A phenylalanine on a surface loop sits in the middle of this site, with a tyrosine and two aspartates on the helix beside it. The target is an ASCH domain-containing protein from Bacillota, and the binder is an 80-residue minibinder. Every structure and binding effect here was computed, and none was measured.

Target sequence: MKGLIVRLPWIDYILDGFKTWEIRGSSTKNRGKIALIQSQSGLIVGTANLIDCKPLSLSEYQRSTSLHCIENCLEAPYKNMHAWILTDAVRLQTPIPYIHPQGAVIWVNLDKHEGLSLLNAS

Starting binder: DRLTRAEREVFGHLAEFARRNGLRVSEEFIRTMARRFLRRDRRKARAAGIDASDEALVRFVAEHDLGIFERFARYWMARQ

Computed backbone of the complex, before any changes:
């Protein structure tokens, strides 16, 4: 299972069911159930299902505030914007500690994490 | 953008809650959150097989979502 690193307040927009489009500067081939990691917390805070990844034009980005929850859309945050499309976001009742790999900024590999069965059951 | 009737009703509940609890948030923030709650709760109802009326969704926000609203209001206030 891969963990996706997301900053506050955006991770709470995902966990509380408002934000289904995570805007990134590249595509991903990762699909299926992922963990959600709050940036700079050392904690896994939830799970979601990554179902699709689509490139976005600036105009698509500007028209999609209801999906990505970013209100100031005058400029593209990335040259190659992509929407990573998430469903079924679930907040864990108890956040799960993990060891943050040095240099990880987007993805964390959790395949050897001792709490993996709890993440898969959520 | 104009609010739908349901969005105006949710706006009223959120604005009243903000006043009662001293949440110093903008009218635009409350309007945005009203739209977001209705969209979210309609989606959740549909996922559960329920085609909820606008009136039921407005009631649901007022009864169950004010704690979530307060959390996001406090994030907004902290960033001002």
């Amino acid at each position: 299972m891969k963990g996706l690193i997301v900053r506050l307040p955006w991770i709470d927009y995902i966990l509380d069911g408002f934000k289904t489009w995570e805007i990134r500067g590249s595509s991903t081939k990762n699909r299926g159930k992922i963990a959600l990691i709050q940036s700079q917390s050392g904690l896994i805070v939830g799970t979601a299902n990554l179902i699709d990844c689509k490139p976005l034009s600036l105009s698509e980005y500007q028209r999609s505030t209801s999906l990505h929850c970013i209100e100031n859309c005058l400029e593209a945050p990335y040259k190659n914007m992509h929407a990573w499309i998430l469903t079924d976001a679930v907040r864990l009742q108890t956040p799960i500690p993990y060891i943050h790999p040095q240099g990880a900024v987007i993805w964390v590999n959790l395949d050897k994490h001792e709490g993996l069965s709890l993440l898969n059951a959520s | 953008d104009r609010l739908t009737r349901a969005e105006r009703e949710v706006f009223g509940h959120l604005a009243e809650f903000a006043r009662r609890n001293g949440l110093r948030v903008s009218e635009e923030f409350i309007r945005t959150m009203a739209r977001r709650f209705l969209r979210r709760d309609r989606r959740k109802a549909r996922a559960a097989g329920i085609d909820a009326s606008d009136e039921a969704l407005v009631r649901f926000v007022a009864e169950h979502d004010l704690g979530i609203f307060e959390r996001f209001a406090r994030y907004w206030m902290a960033r001002q």

In the starting model, the binder's second helix laid M33, R36, F37 and R40 against that phenylalanine, target F18. Its third helix added I68 and F72 and ran along target P9, D12, Y13 and D16. Each round mutated the best design so far, initially the starting binder.

Round 1 combined R36N and R71S. Binder R36 had touched target Y13, F18 and C69 and formed a salt bridge with target E71, while binder R71 paired with target D16. What the mutations produced was much weaker predicted binding. No reliable pose emerged, possibly because short, neutral side chains could replace neither salt bridge.

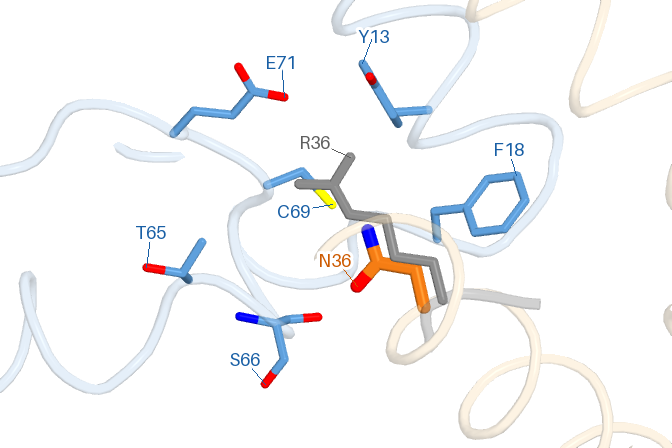
R36N near target Y13, F18, C69 and E71, with the old side chain gray, the new one orange and target residues blue. Throughout, dashed lines are the polar contacts of just the one model drawn; the text goes by what most predictions agree on, which may be fewer bonds.

Round 2 paired F17Y, at a first-helix binder position with no consistent target contact, with R36M, which replaced the arginine hydrogen-bonded to target Y13 and the C69 backbone. Here's what they did to the binder: they lowered its predicted affinity. The pose was uncertain. Methionine is long but lacks arginine's charge and hydrogen-bond donors, so I suspect R36M, although F17Y could have disturbed the fold.

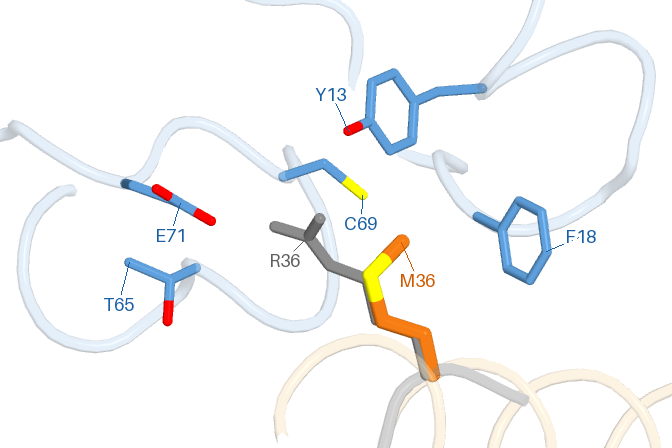
R36M beside target Y13, F18, C69 and E71.

Round 3 tried R39Q alone, at a second-helix position resting against target S66. With that mutation present, the binder's modelled hold tightened greatly, and this became the best design so far. Glutamine still touched S66. Elsewhere, binder T32 reached target E71, and binder R43 and Y75 gained hydrogen bonds to the backbone of target F18 and L8 respectively, while R36 lost those to Y13 and C69. A small shift in seating may have helped, but the local contact didn't explain the gain.

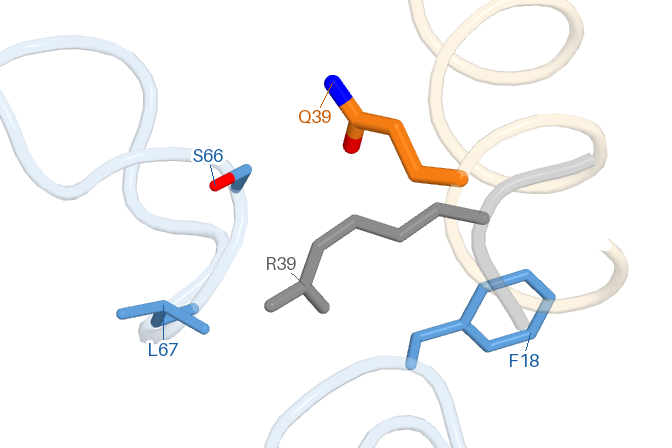
R39Q beside target F18, S66 and L67.

Round 4, with Q39 carried forward, added F37R and F72Y. Both binder phenylalanines had touched target F18, and F72 also lay against D12, Y13 and D16. What this pair produced was far weaker computed binding. R37 still met F18, and Y72 added hydrogen bonds to target D16 and the backbone of D12 and Y13. The cost of putting a charge against the target's ring may have outweighed those bonds, though neither mutation was tested alone.

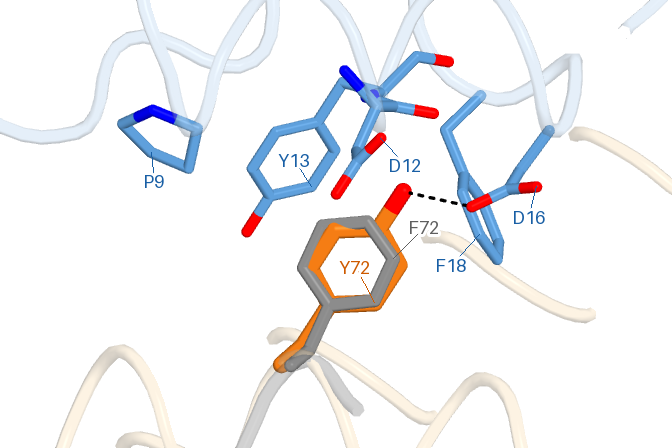
F72Y among target D12, Y13, D16 and F18.

Round 5 made R40L and R43W in the second helix. These arginines had hydrogen-bonded to the target backbone, R40 at D16 and R43 at G17 and F18. Here's what the swaps did: they cut predicted affinity sharply. The binder could not be placed with confidence, perhaps because bulky hydrophobic residues were poor partners for that exposed backbone.

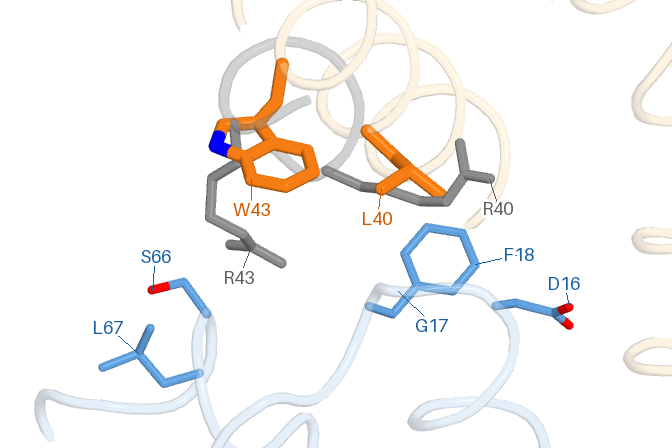
R40L and R43W near target D16, G17 and F18.

Round 6 put F37E and F72I in place of the two binder rings touching target F18. With both present, the modelled hold loosened greatly. There was no dependable pose to inspect. Glutamate seems a poor fit beside a nonpolar ring and nearby aspartates, and isoleucine may have covered less of the target helix.

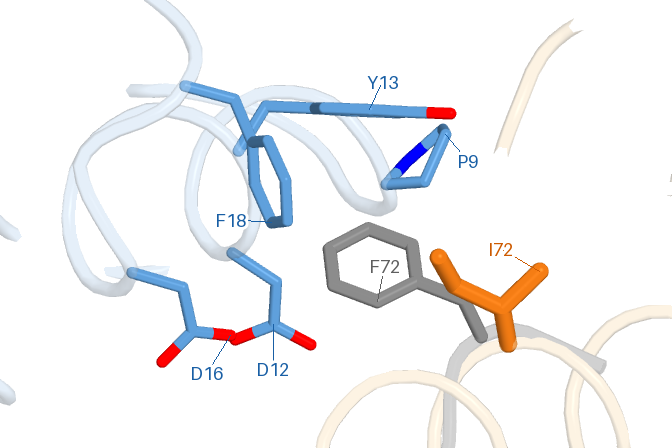
F72I laid onto the earlier design's pose, near target D12, Y13, D16 and F18.

Round 7 tested Y75R in the third helix, where tyrosine had touched target L8 and P9 and hydrogen-bonded to the L8 backbone. What it produced was essentially unaltered predicted binding, and it wasn't kept. Arginine formed a salt bridge with target D12 but also sat near the positive target R91, so gains and costs may have cancelled.

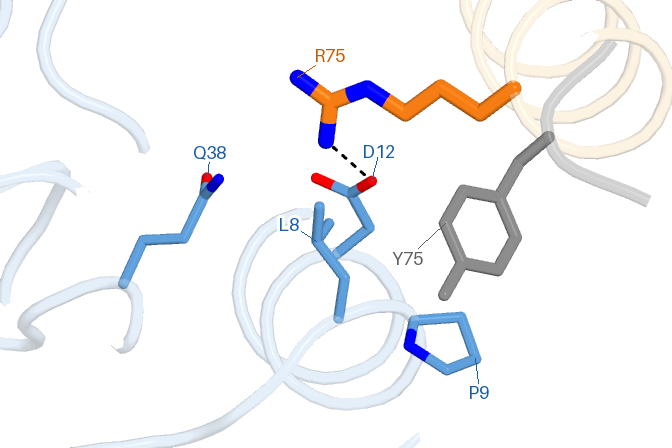
Y75R beside target L8, P9, D12 and Q38.

Round 8 combined R36H and F72M. Binder R36 had contacted target F18, T65, C69 and E71, while F72 spanned target D12, Y13, D16 and F18. Here's what that did to computed affinity: it lowered it a great deal. H36 still touched F18 and C69 but made no salt bridge, and M72 reached only D12 and Y13. Thinner contact from both helices was a plausible cause.

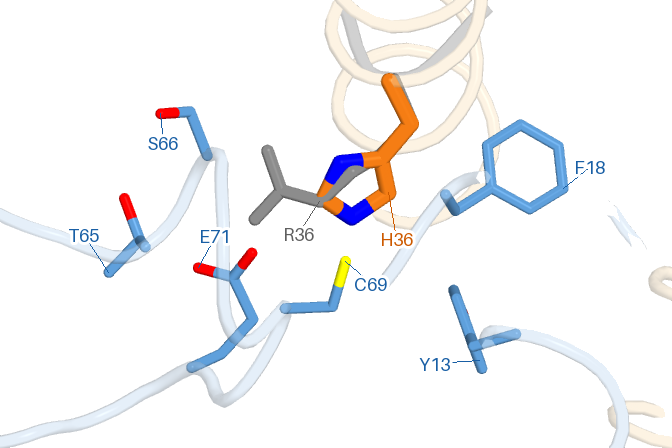
R36H near target F18, T65, C69 and E71.

Round 9 changed only F37L, at a binder position whose sole partner was target F18. With leucine there, the predicted grip became much looser. Leucine still touched F18, but binder T32 and Q39 lost contact with target E71 and S66. Hydrophobicity alone apparently wasn't enough, and the larger, flat ring may have helped seat the second helix.

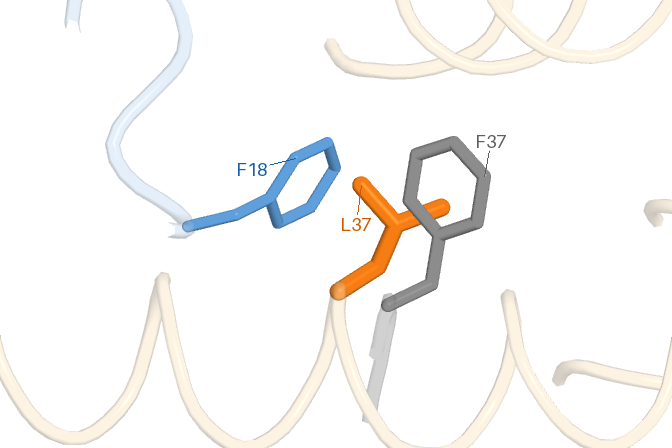
F37L next to target F18.

Round 10 brought T32N, at the binder threonine touching target E71, and F72G, at the ring lying across target D12, Y13, D16 and F18. What they produced was much weaker modelled binding. N32 kept its contact, whereas G72 had no stable one. Glycine probably left a gap and may have destabilized the helix, though T32N could have contributed.

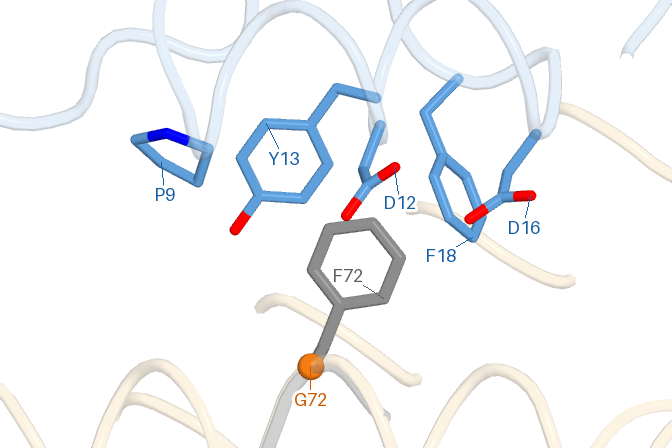
F72G near target D12, Y13, D16 and F18.

Round 11 paired Q39V, beside target S66, with F72R, which replaced that same ring over the target helix. Here's what they did: they left predicted affinity about where it was, and neither was kept. Valine still met S66. R72 lost F18 but formed salt bridges with target D12 and D16, suggesting that polar contacts could stand in for aromatic packing here.

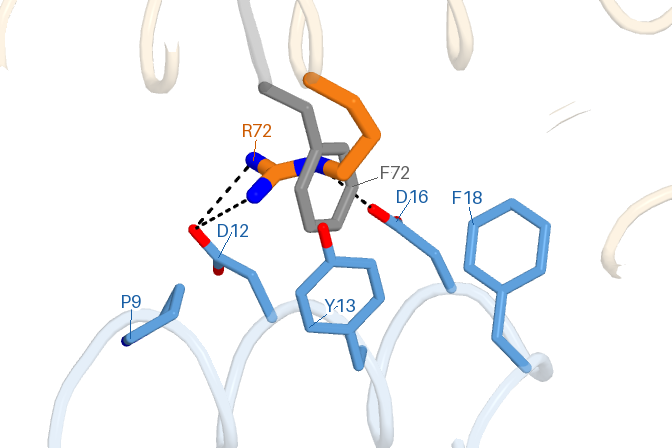
F72R among target D12, Y13, D16 and F18.

Round 12 tested R71H alone. This binder arginine had paired with target D16 despite lying close to target R91. Once histidine was present, the computed hold loosened greatly. H71 hydrogen-bonded to target D12, but the salt bridge was gone, and binder I68 and F72 also lost contact with D16. Arginine's reach and charge likely helped anchor the third helix there.

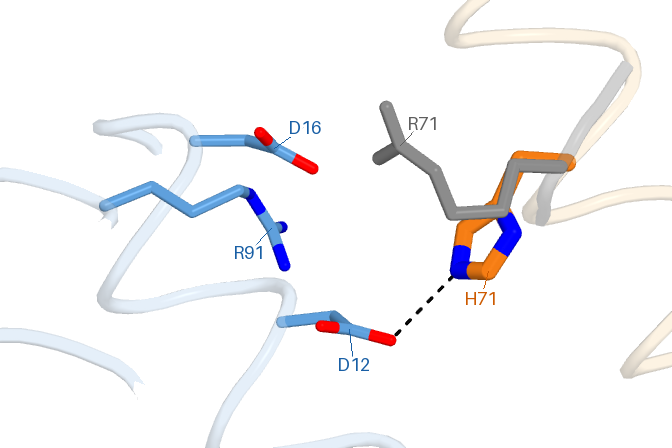
R71H near target D12, D16 and R91.

Round 13 combined I68T and F72H, at third-helix positions that both touched target D16 and F18. What these produced was tighter predicted binding, giving a new best design so far. T68 retained both contacts, and H72 lay against target D12, Y13 and F18 while hydrogen-bonding to D16. Binder R36 also regained its bond to Y13. More polar side chains may have suited this border between aromatic and acidic surface, but the credit belonged to the pair.

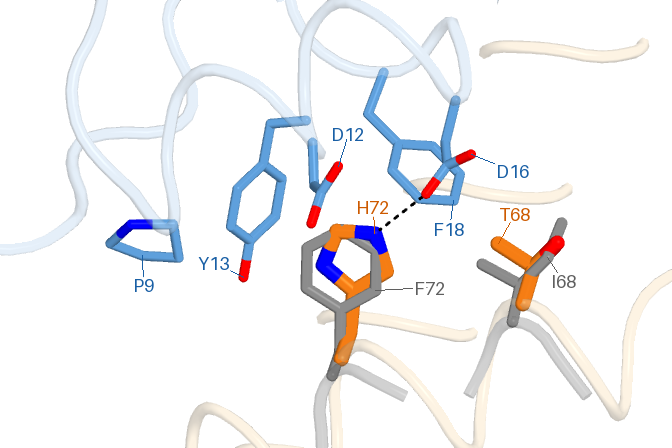
I68T and F72H beside target D12, Y13, D16 and F18.

Round 14 added R36A and Y75F to the design carrying Q39, T68 and H72. Binder R36 had engaged target Y13, F18, C69 and E71, and Y75 had touched target L8 and P9 and hydrogen-bonded to D12. Here's what the mutations did: they lowered modelled affinity steeply. Alanine kept only F18, and F75 lost D12. Since position 75 had tolerated arginine, losing R36 seemed the likelier cause.

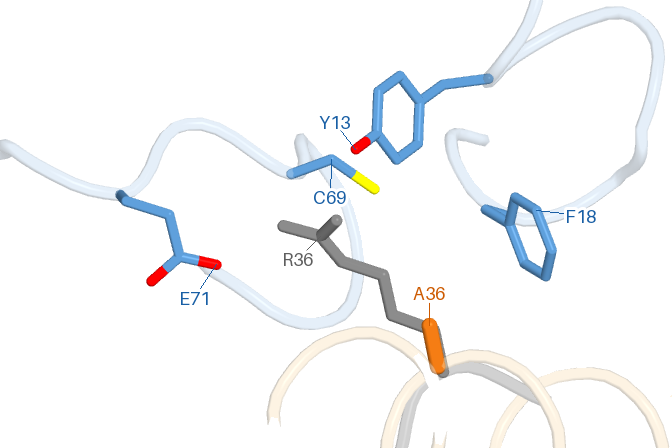
R36A near target Y13, F18, C69 and E71.

Round 15 made Q39R and Y75S. Binder Q39 by then only grazed target S66, while Y75 still met target L8, P9 and D12. With both mutations present, the predicted hold tightened, and this became the best design so far. The restored arginine rested on S66, serine just brushed P9, and binder R71 gained contact with target R91. These contacts didn't readily explain the improvement. Given round 3, either the preference at position 39 depended on the surrounding sequence or Y75S more than paid for the reversal.

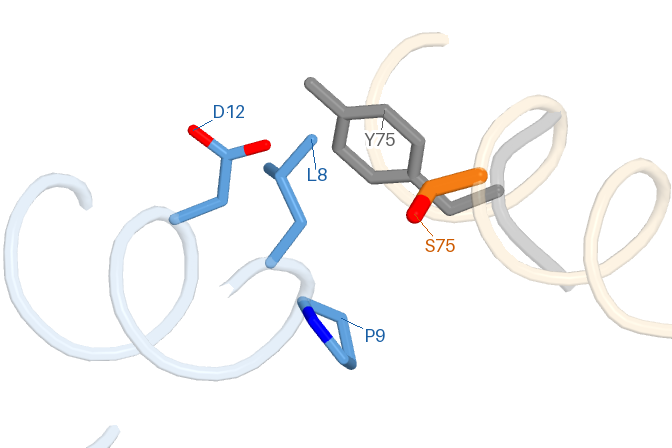
Y75S beside target L8, P9 and D12.

Round 16 applied R36F and R71V to that design, replacing the binder arginines paired with target E71 and D16. What they produced was far weaker computed binding. No trustworthy pose was found. As in round 1, removing both salt bridges was a reasonable explanation, and hydrophobic replacements apparently didn't compensate.

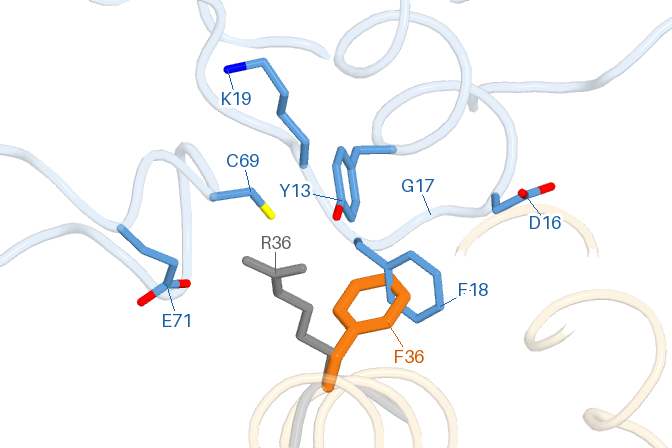
R36F laid onto the earlier design's pose, near target Y13, F18, C69 and E71.

Round 17 combined R36N and R40Y. Binder R36 had reached target Y13, F18, C69 and E71, and R40 had touched target G17 and F18 and bonded to the D16 backbone. Here's what this pair did: it greatly reduced predicted affinity. N36 touched only F18, while Y40 kept the packing without the hydrogen bond. The lost polar contacts probably mattered, though their shares couldn't be separated.

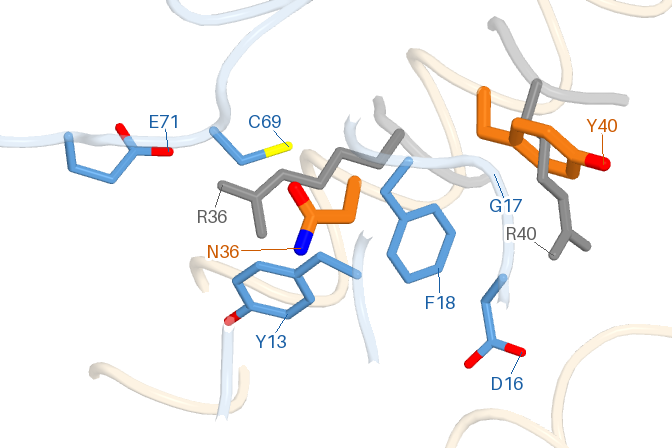
R36N and R40Y near target Y13, D16, G17, F18, C69 and E71.

The best design overall came from round 15. It differed from the start by I68T, F72H and Y75S, since position 39 had returned to arginine. Its predicted binding ranked far above the start's, and its interface was modelled with confidence.

Final binder: DRLTRAEREVFGHLAEFARRNGLRVSEEFIRTMARRFLRRDRRKARAAGIDASDEALVRFVAEHDLGTFERHARSWMARQ

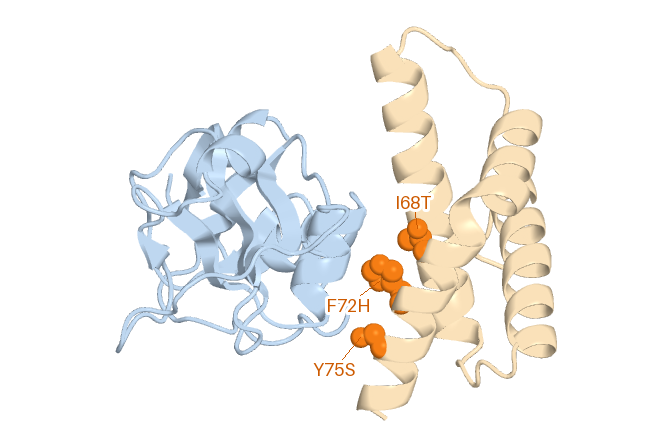
The whole final complex, with the target pale blue, the binder pale orange and side chains that differ from the start as orange spheres.

For your own designs, the predictions favored surrounding target F18 with close packing while supplying partners for the nearby acids and backbone. On the binder, the clearest cases were phenylalanine at 37 against F18 and arginine at 71 against target D16, each supported by a single mutation. Paired mutations also pointed to arginine at 36, reaching target Y13, C69 and E71, and to arginines at 40 and 43 along the target backbone at D16 and G17.

The binder's third helix did well with threonine at 68 together with histidine at 72, which could both pack and hydrogen-bond. Positions 39 and 75 accepted more variety, and 75 needed no ring. What the predictions disfavored was leucine or a charged residue at 37, glycine at 72, and shorter or hydrophobic replacements for the anchoring arginines, although most of those were tested alongside a second mutation.